# An antibody Fv against a PepSY domain-containing protein

Target, a PepSY domain-containing protein from Bacillaceae: MAWKKWLVGVAVGAAAVCAIRAASRPALLPPEKALAMAKQSLSGTRPIRGSWIQSAPERYEKNGLTYTVYRGGICRDDRDDEFWVNAYTGTIVDTKPL

Starting Fv: VH: EVQLVQSGPELKKPGASVKVSCKASGYTFTHKAMNWVRQAPGQGLEWMGWIAGGTGAPTYADDFKGRFVFSLDTSVSTAYLQISSLKAEDTAVYYCERMFSPGNWGQGTLVTVSS VL: DIQVTQSPSSLSASVGDRVTITCITSTDVYNGLNWYQQKPGKVPKLLISGADLLEPGVPSRFSGSGSGTDFTLTISSLQPEDVATYYCLQIYNKLRTFGQGTKVEIK

Predicted starting complex, target first:
Amino acid sequence: MAWKKWLVGVAVGAAAVCAIRAASRPALLPPEKALAMAKQSLSGTRPIRGSWIQSAPERYEKNGLTYTVYRGGICRDDRDDEFWVNAYTGTIVDTKPL
Amino acid sequence: EVQLVQSGPELKKPGASVKVSCKASGYTFTHKAMNWVRQAPGQGLEWMGWIAGGTGAPTYADDFKGRFVFSLDTSVSTAYLQISSLKAEDTAVYYCERMFSPGNWGQGTLVTVSS
Amino acid sequence: DIQVTQSPSSLSASVGDRVTITCITSTDVYNGLNWYQQKPGKVPKLLISGADLLEPGVPSRFSGSGSGTDFTLTISSLQPEDVATYYCLQIYNKLRTFGQGTKVEIK
């Protein structure tokens, strides 16, 4: 009985450590949510007629900082753009003309 | 008015090369990607890939990696599709296409590969 | 790669009939699906973008619906000028994929 209580205490402690580690690491946004946020941020006076996102996150360096991003694109009647959206926050990291 | 005008039909032998042109007008050429679409006789549409208008960076569908090369000449607002080592199964109409606007398909270029 | 399965491969209907064509994608493409019409001997024409946005000049008898993996093109009252092959195109990722097409004929 005592060893069972000690093992339960160790398991609780291990679970608490795992929970702290899990809570300290933000989860990646689903790619479809990141795309929706990117489209909203990149909304202009012209409607976005098409869009795409790559589902695998990648590393992207800008201004000396390294981001985990999803790469994607938006299509408008007059202009197509490529974007890199932060995979944790959904904020735009960079855009370039396609 | 947006126009995409393609080069005329080509008759080629197996093993030859062909270069199809697509001259664009009526919009800022470097702002829009150019898509290439193939349609073999009696068959459906196949998306071949695209070339970015600004960077000139191509993207190819898996079946079109290798013998198919997209390029641009921005000084004359023209996109090109080059096919090397032509095979009989390359016989098709090749379209250039600018997405999301009425009348944004080229008229098509028939490439016939026959002995 | 995202696979697109279009059905039926052909259909024959009378003038005035309601016609439905479906596309099913292998993965969630949200609203990233276009519909095209290709009349015999003509170049293809965009009808609907973003699953349900009717292009300018397209008759209101055409409509698109669906999201995710299941998409439908509907012609509410088939007209003789609607004889064509219809294609869907997924535009969700960088690599695009056409459905195999649906030939629509008048009885």

The site spans the target's strand residues Arg49 to Ile53, Arg71, Cys75, Arg76, Arg79, Asp80 and Pro97, the adjoining loops, and a helical patch from Pro31 to Lys39. Binder residues are labelled heavy or light and numbered sequentially along each chain; the rest are the target's. Every structure and effect here is a model's prediction, untested by experiment. The starting Fv, which cannot be placed reliably on the target, is the current lead at the outset.

## The first heavy-chain loop

The first trial puts serine in place of heavy Lys32, which has no assignable contacts. In terms of predicted binding, this is a step backward from the current lead. The variant also lacks a reliable pose, so contacts offer no explanation.

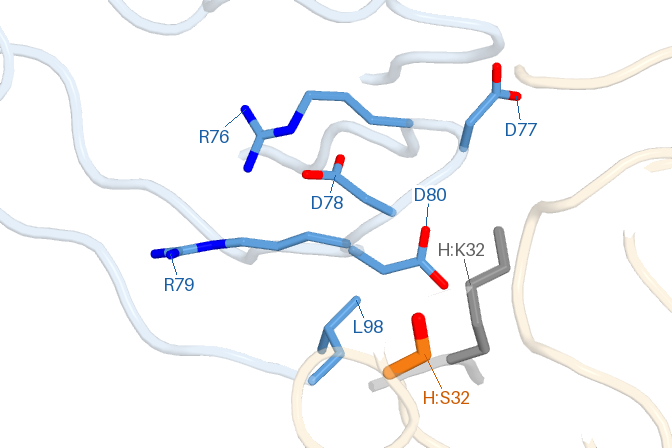
Serine in place of heavy Lys32 near Arg76 to Asp80 and Leu98, with the old side chain gray, the new one orange and target residues blue. In every panel, a dashed line is a polar contact in that particular model; the text follows the consensus of the predictions, so the two can differ.

Threonine in place of heavy Ala33 alters the equally unplaced neighbor. The variant's modelled affinity is higher than the current lead's, and the substitution is kept. A defined pose emerges, in which heavy Thr33 hydrogen-bonds to Asp80 through both backbone and side chain and rests against Leu98. A compact residue offering both a hydroxyl and a methyl group probably suits this pairing of acid and hydrocarbon.

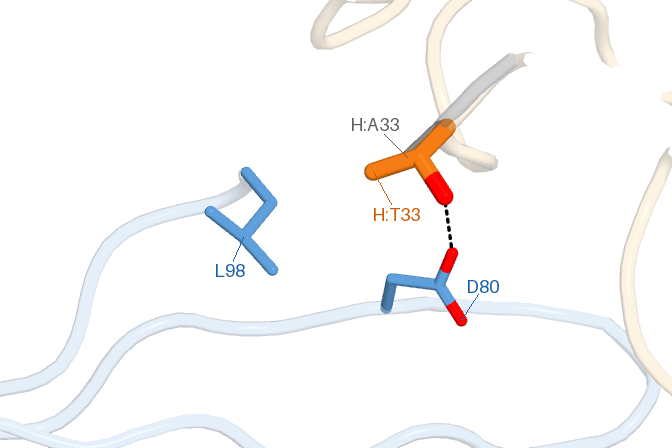
Threonine in place of heavy Ala33, with Asp80 and Leu98.

## The third light-chain loop

Light Ile91 grazes Gly50, Ser51 and Trp52. With arginine in its place, the binder is predicted to hold the target more tightly, and this becomes the current lead. The arginine only brushes Ser51 and Trp52. Elsewhere, the light Lys94 backbone gains a hydrogen bond to Gln54, while heavy Arg98 loses one to the Asp77 backbone, so the benefit may be indirect.

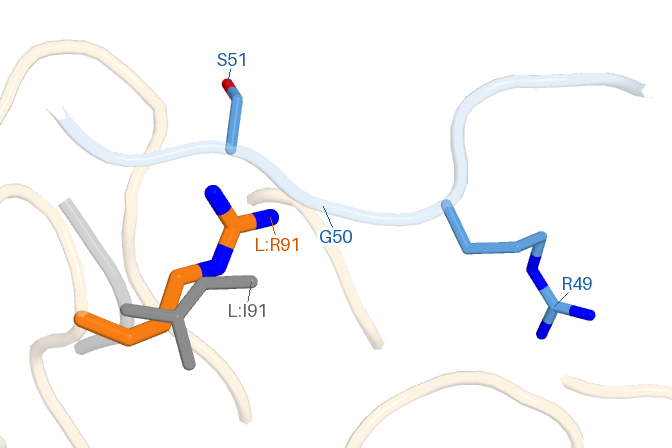
Arginine in place of light Ile91, with Arg49, Gly50 and Ser51.

Light Tyr92 lies against Ile53 and shares a backbone hydrogen bond with it. In silico, glutamine in its place should lower affinity sharply. No dependable pose survives. Glutamine could make the same backbone bond, which suggests that the aromatic ring's packing holds this loop in position.

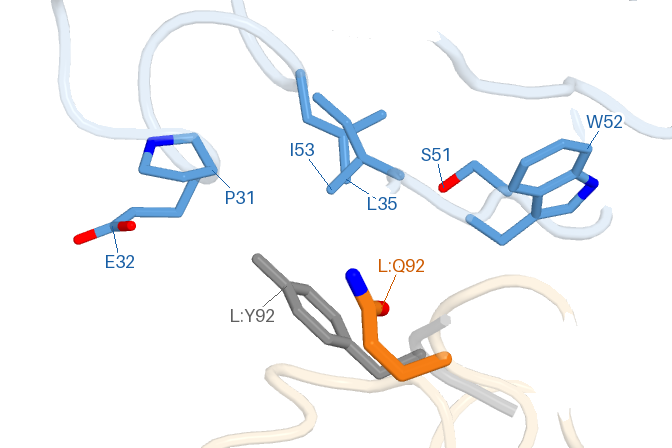
Glutamine in place of light Tyr92, laid onto the earlier design's pose, with Glu32, Leu35, Trp52 and Ile53.

Next comes tyrosine in place of light Asn93, which skims Trp52, Ile53 and Gln54. The prediction is a neutral change, and asparagine stays. The ring finds only glancing contact with Trp52, Ile53 and Ser55, and light Lys94 loses its bond to Gln54. The extra bulk apparently has no pocket to fill.

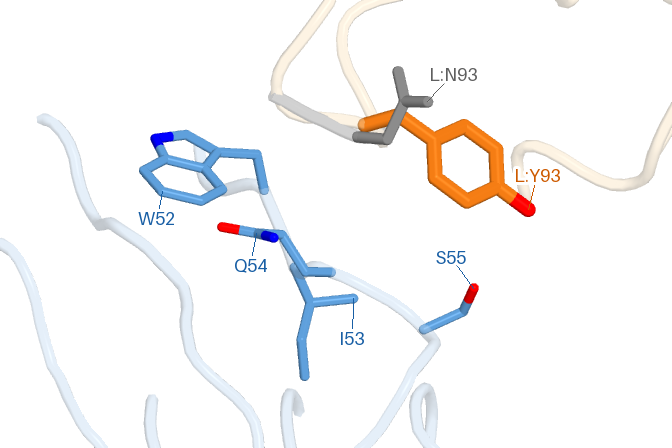
Tyrosine in place of light Asn93, with Trp52 to Ser55.

Valine in place of light Arg91 revisits the faint contact with Ser51 and Trp52. The variant's computed affinity sinks below that of the current lead. Valine grazes the same two residues, so contacts do not explain the drop, though both branched hydrocarbons now trail arginine.

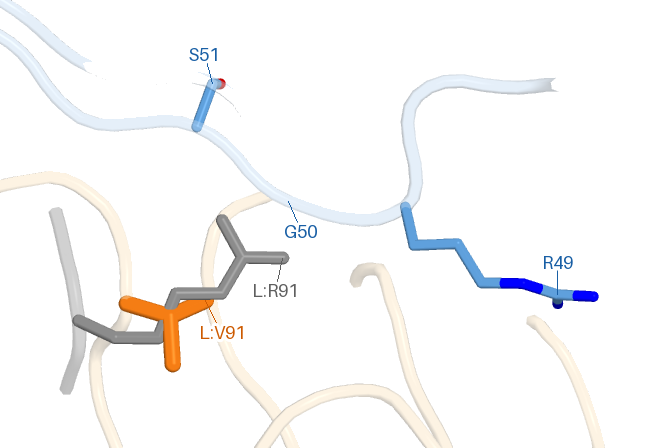
Valine in place of light Arg91, with Arg49, Gly50 and Ser51.

## Around the rim and across both chains

Light Asp28 has no lasting contact with the target. In terms of predicted binding, arginine in its place is an improvement, and it is carried forward. The arginine has no steady partner either, although heavy Trp50 now settles against Leu98. The charge reversal may act at a distance, but the cause is unclear.

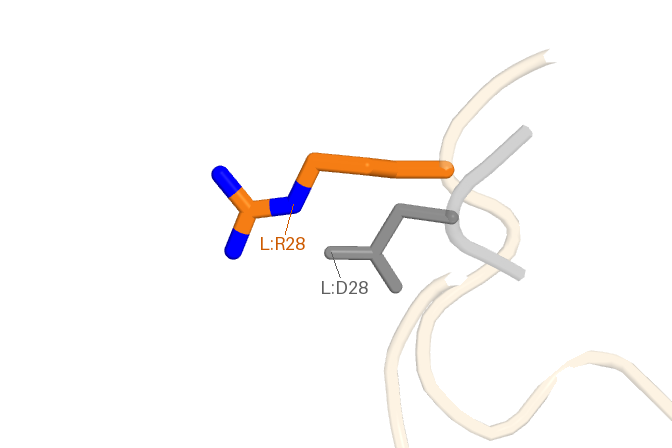
Arginine in place of light Asp28, with no target residue close enough to draw.

Glycine in place of heavy Ser101 removes a side chain that leans on Arg49. Modelled affinity seems the same as the current lead's, so serine remains. Glycine just brushes Arg49 and Asp77, and light Glu55 gains a salt bridge to Arg49. However, heavy His31 loses a hydrogen bond to the Asp78 backbone and heavy Trp50 leaves Leu98, so gains and losses plausibly cancel.

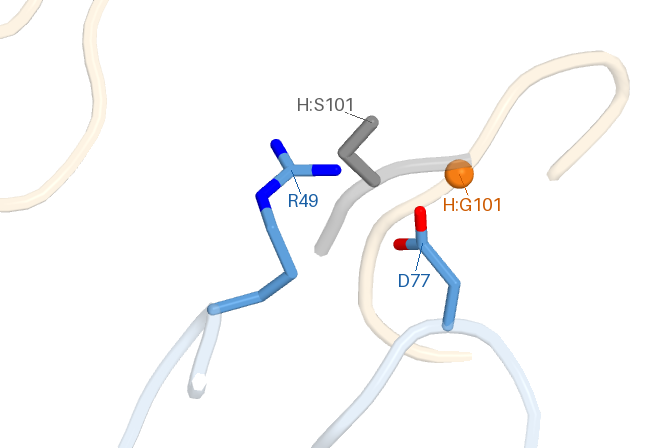
Glycine in place of heavy Ser101, with Arg49 and Asp77.

Heavy Thr33 bonds twice to Asp80 and nestles against it and Leu98. With leucine in its place, the binder is expected to hold on more loosely than the current lead does. Leucine keeps the backbone bond and packs against Trp52, Asp80 and Leu98, but the side-chain bond is gone, as is the contact of heavy Trp50 with Leu98. Added hydrocarbon seems a poor exchange for a hydroxyl beside a carboxylate.

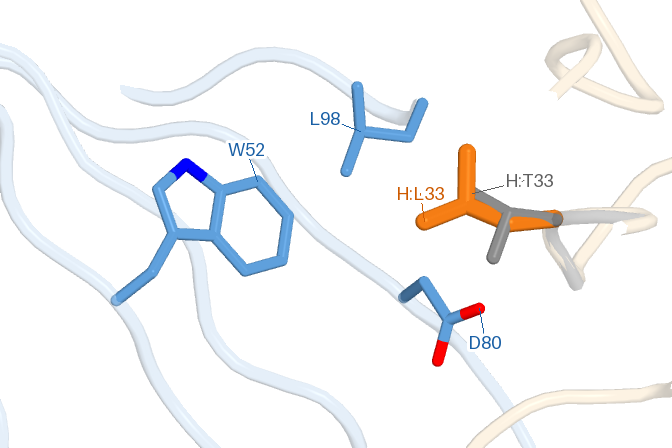
Leucine in place of heavy Thr33, with Trp52, Asp80 and Leu98.

Light Arg96 has only a slight contact with Trp52. In silico, isoleucine in its place should lower affinity. Isoleucine makes no persistent contact, and the interface shifts: heavy Lys32 meets Asp77 and Asp78, and heavy Arg98 bonds to the Asp77 backbone. Meanwhile, heavy His31 and light Arg91 lose hydrogen bonds to the backbones of Asp78 and Ser51, respectively. Light Arg96 may therefore help position other residues.

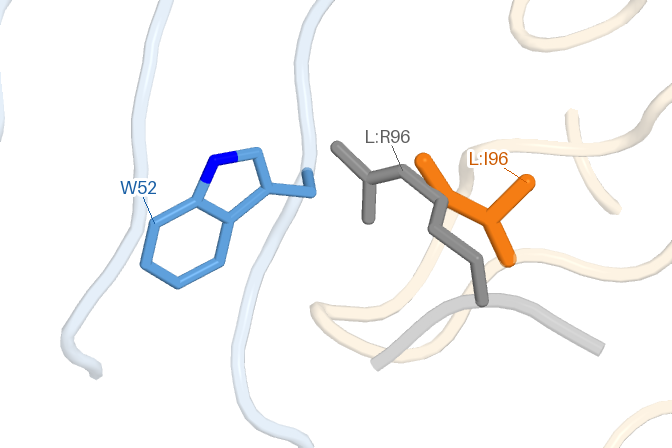
Isoleucine in place of light Arg96, with Trp52.

Light Lys94 packs against Trp52, bonds through its backbone to Gln54, and sits near the similarly charged Arg71. Isoleucine in its place is predicted to give a better binder, which becomes the current lead. It preserves both contacts and adds packing against Gln54, although light Tyr30 loses a hydrogen bond to Glu32. The likely gain is relief of charge repulsion while the tryptophan stays covered.

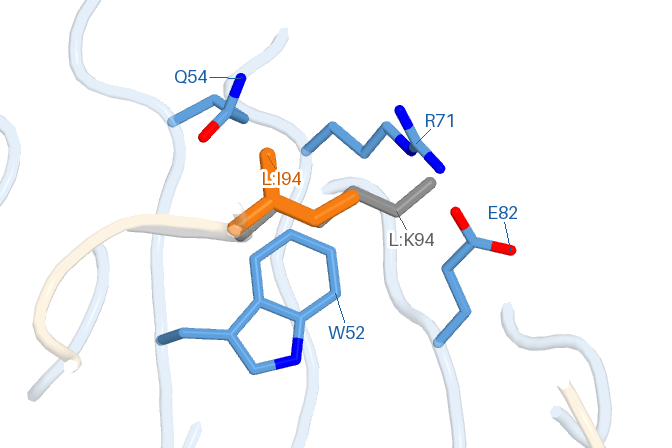
Isoleucine in place of light Lys94, with Trp52, Gln54, Arg71 and Glu82.

Lysine in place of heavy Thr33 again changes the partner of Asp80 and Leu98. The variant's computed affinity falls far below the current lead's. Yet lysine forms a salt bridge with Asp80 and keeps the backbone bond and the Leu98 contact, while heavy Ser101 gains a hydrogen bond to Asp77. These contacts do not account for the loss. Together with the leucine result, it suggests a spot that suits a short polar side chain.

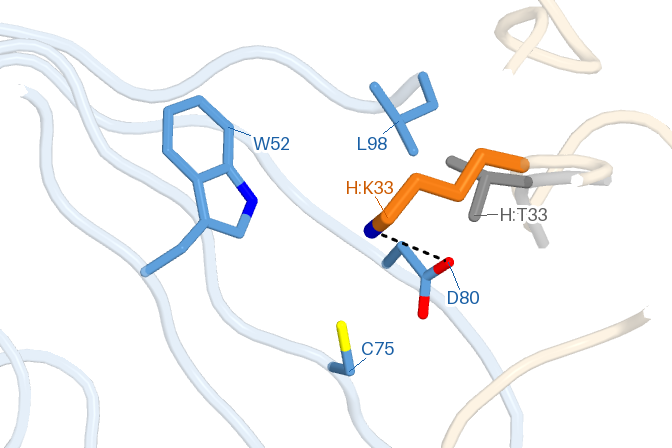
Lysine in place of heavy Thr33, with Trp52, Cys75, Asp80 and Leu98.

In the current lead, light Arg91 hydrogen-bonds to the Ser51 backbone. Glutamine in its place is a step backward in predicted binding. It merely grazes Ser51 and Trp52. Polarity alone seems insufficient, and arginine's reach or charge may be what sets it apart from glutamine, valine and isoleucine.

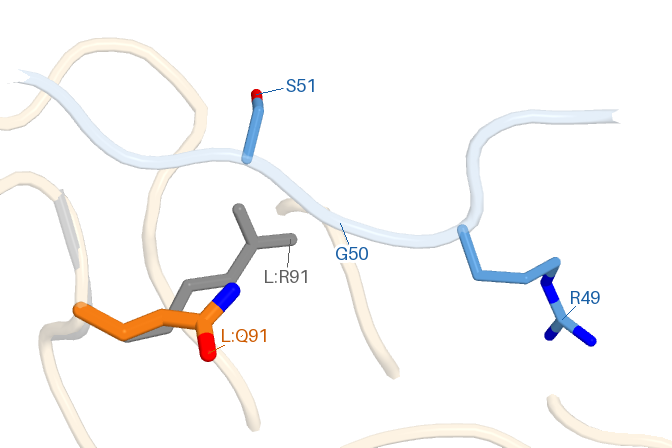
Glutamine in place of light Arg91, with Arg49, Gly50 and Ser51.

## The second loops of both chains

One trial combines tryptophan in place of heavy Thr55, which brushes Pro97 and Leu98, with aspartate in place of light Glu55, which forms a salt bridge with Arg49. Modelled affinity is much lower than the current lead's. Neither new residue keeps a steady contact, and heavy Gly54 loses its backbone bond to Leu98. The bulky ring may displace its loop, and aspartate may be too short to reach Arg49, but their effects cannot be separated.

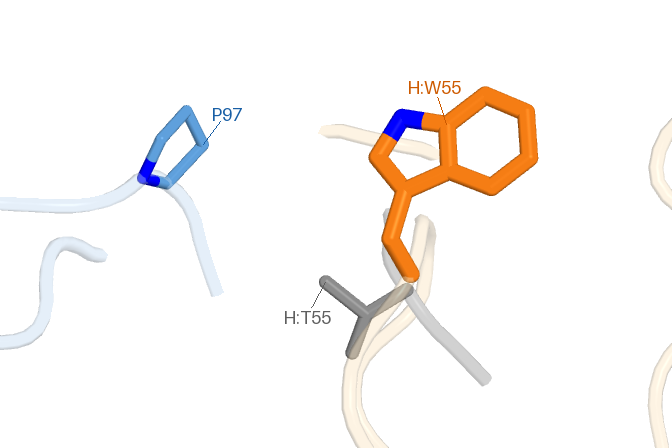
Tryptophan in place of heavy Thr55, with Pro97.

## The third heavy loop and the first light loop

Another trial pairs glycine in place of heavy Ser101, now just brushing Asp77, with glycine in place of light Tyr30, which rests on Glu32. After both substitutions, the binder is predicted to hold on more tightly than the current lead, and both are kept. The heavy glycine grazes Arg49 and the light one Glu32. Light Arg28 gains a salt bridge with Glu32, and light Tyr92 now packs against Glu32 and Leu35. Removing a ring may let these neighbors approach the helix. Still, the light substitution is never tried alone, and the heavy one is neutral in an earlier lead, so the credit belongs to the pair.

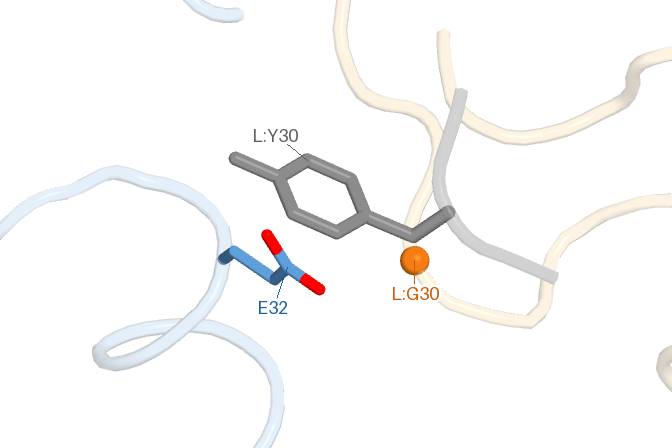
Glycine in place of light Tyr30, with Glu32.

## The whole interface

The best design overall: VH: EVQLVQSGPELKKPGASVKVSCKASGYTFTHKTMNWVRQAPGQGLEWMGWIAGGTGAPTYADDFKGRFVFSLDTSVSTAYLQISSLKAEDTAVYYCERMFGPGNWGQGTLVTVSS VL: DIQVTQSPSSLSASVGDRVTITCITSTRVGNGLNWYQQKPGKVPKLLISGADLLEPGVPSRFSGSGSGTDFTLTISSLQPEDVATYYCLQRYNILRTFGQGTKVEIK

It differs from the start by heavy Thr33 and Gly101 and light Arg28, Gly30, Arg91 and Ile94. Its interface is modelled with confidence, and its predicted binding is far better.

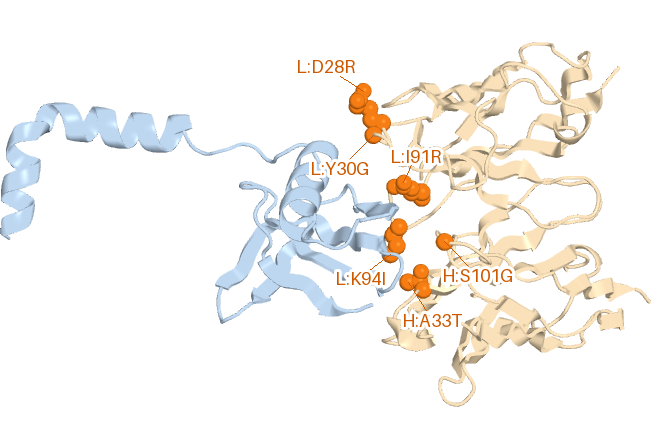
The complete complex, with the target pale blue, the binder pale orange and side chains that differ from the start as orange spheres.

On the heavy chain, the predictions favor a small hydroxyl-bearing residue at position 33 to meet Asp80 and Leu98. Heavy His31 and Lys32 engage Arg79 and Asp80 beside it, heavy Trp50 and the loop through heavy Thr55 enclose Leu98, and heavy Phe100 covers Arg49, Gly50 and Cys75.

On the light chain, they favor arginine at 91 for the Ser51 backbone, tyrosine at 92 against Ile53 and the helix, and an uncharged, hydrophobic residue at 94 over Trp52. Light Arg28 and Glu55 supply opposite charges for Glu32 and Arg49, and light Arg96 is worth keeping despite its slight contact.

The predictions disfavor larger side chains at heavy 33, even one that forms a salt bridge, as well as shorter ones at light 91, loss of the ring at light 92, and a positive charge facing Arg71. Tryptophan at heavy 55 together with aspartate at light 55 is also best avoided.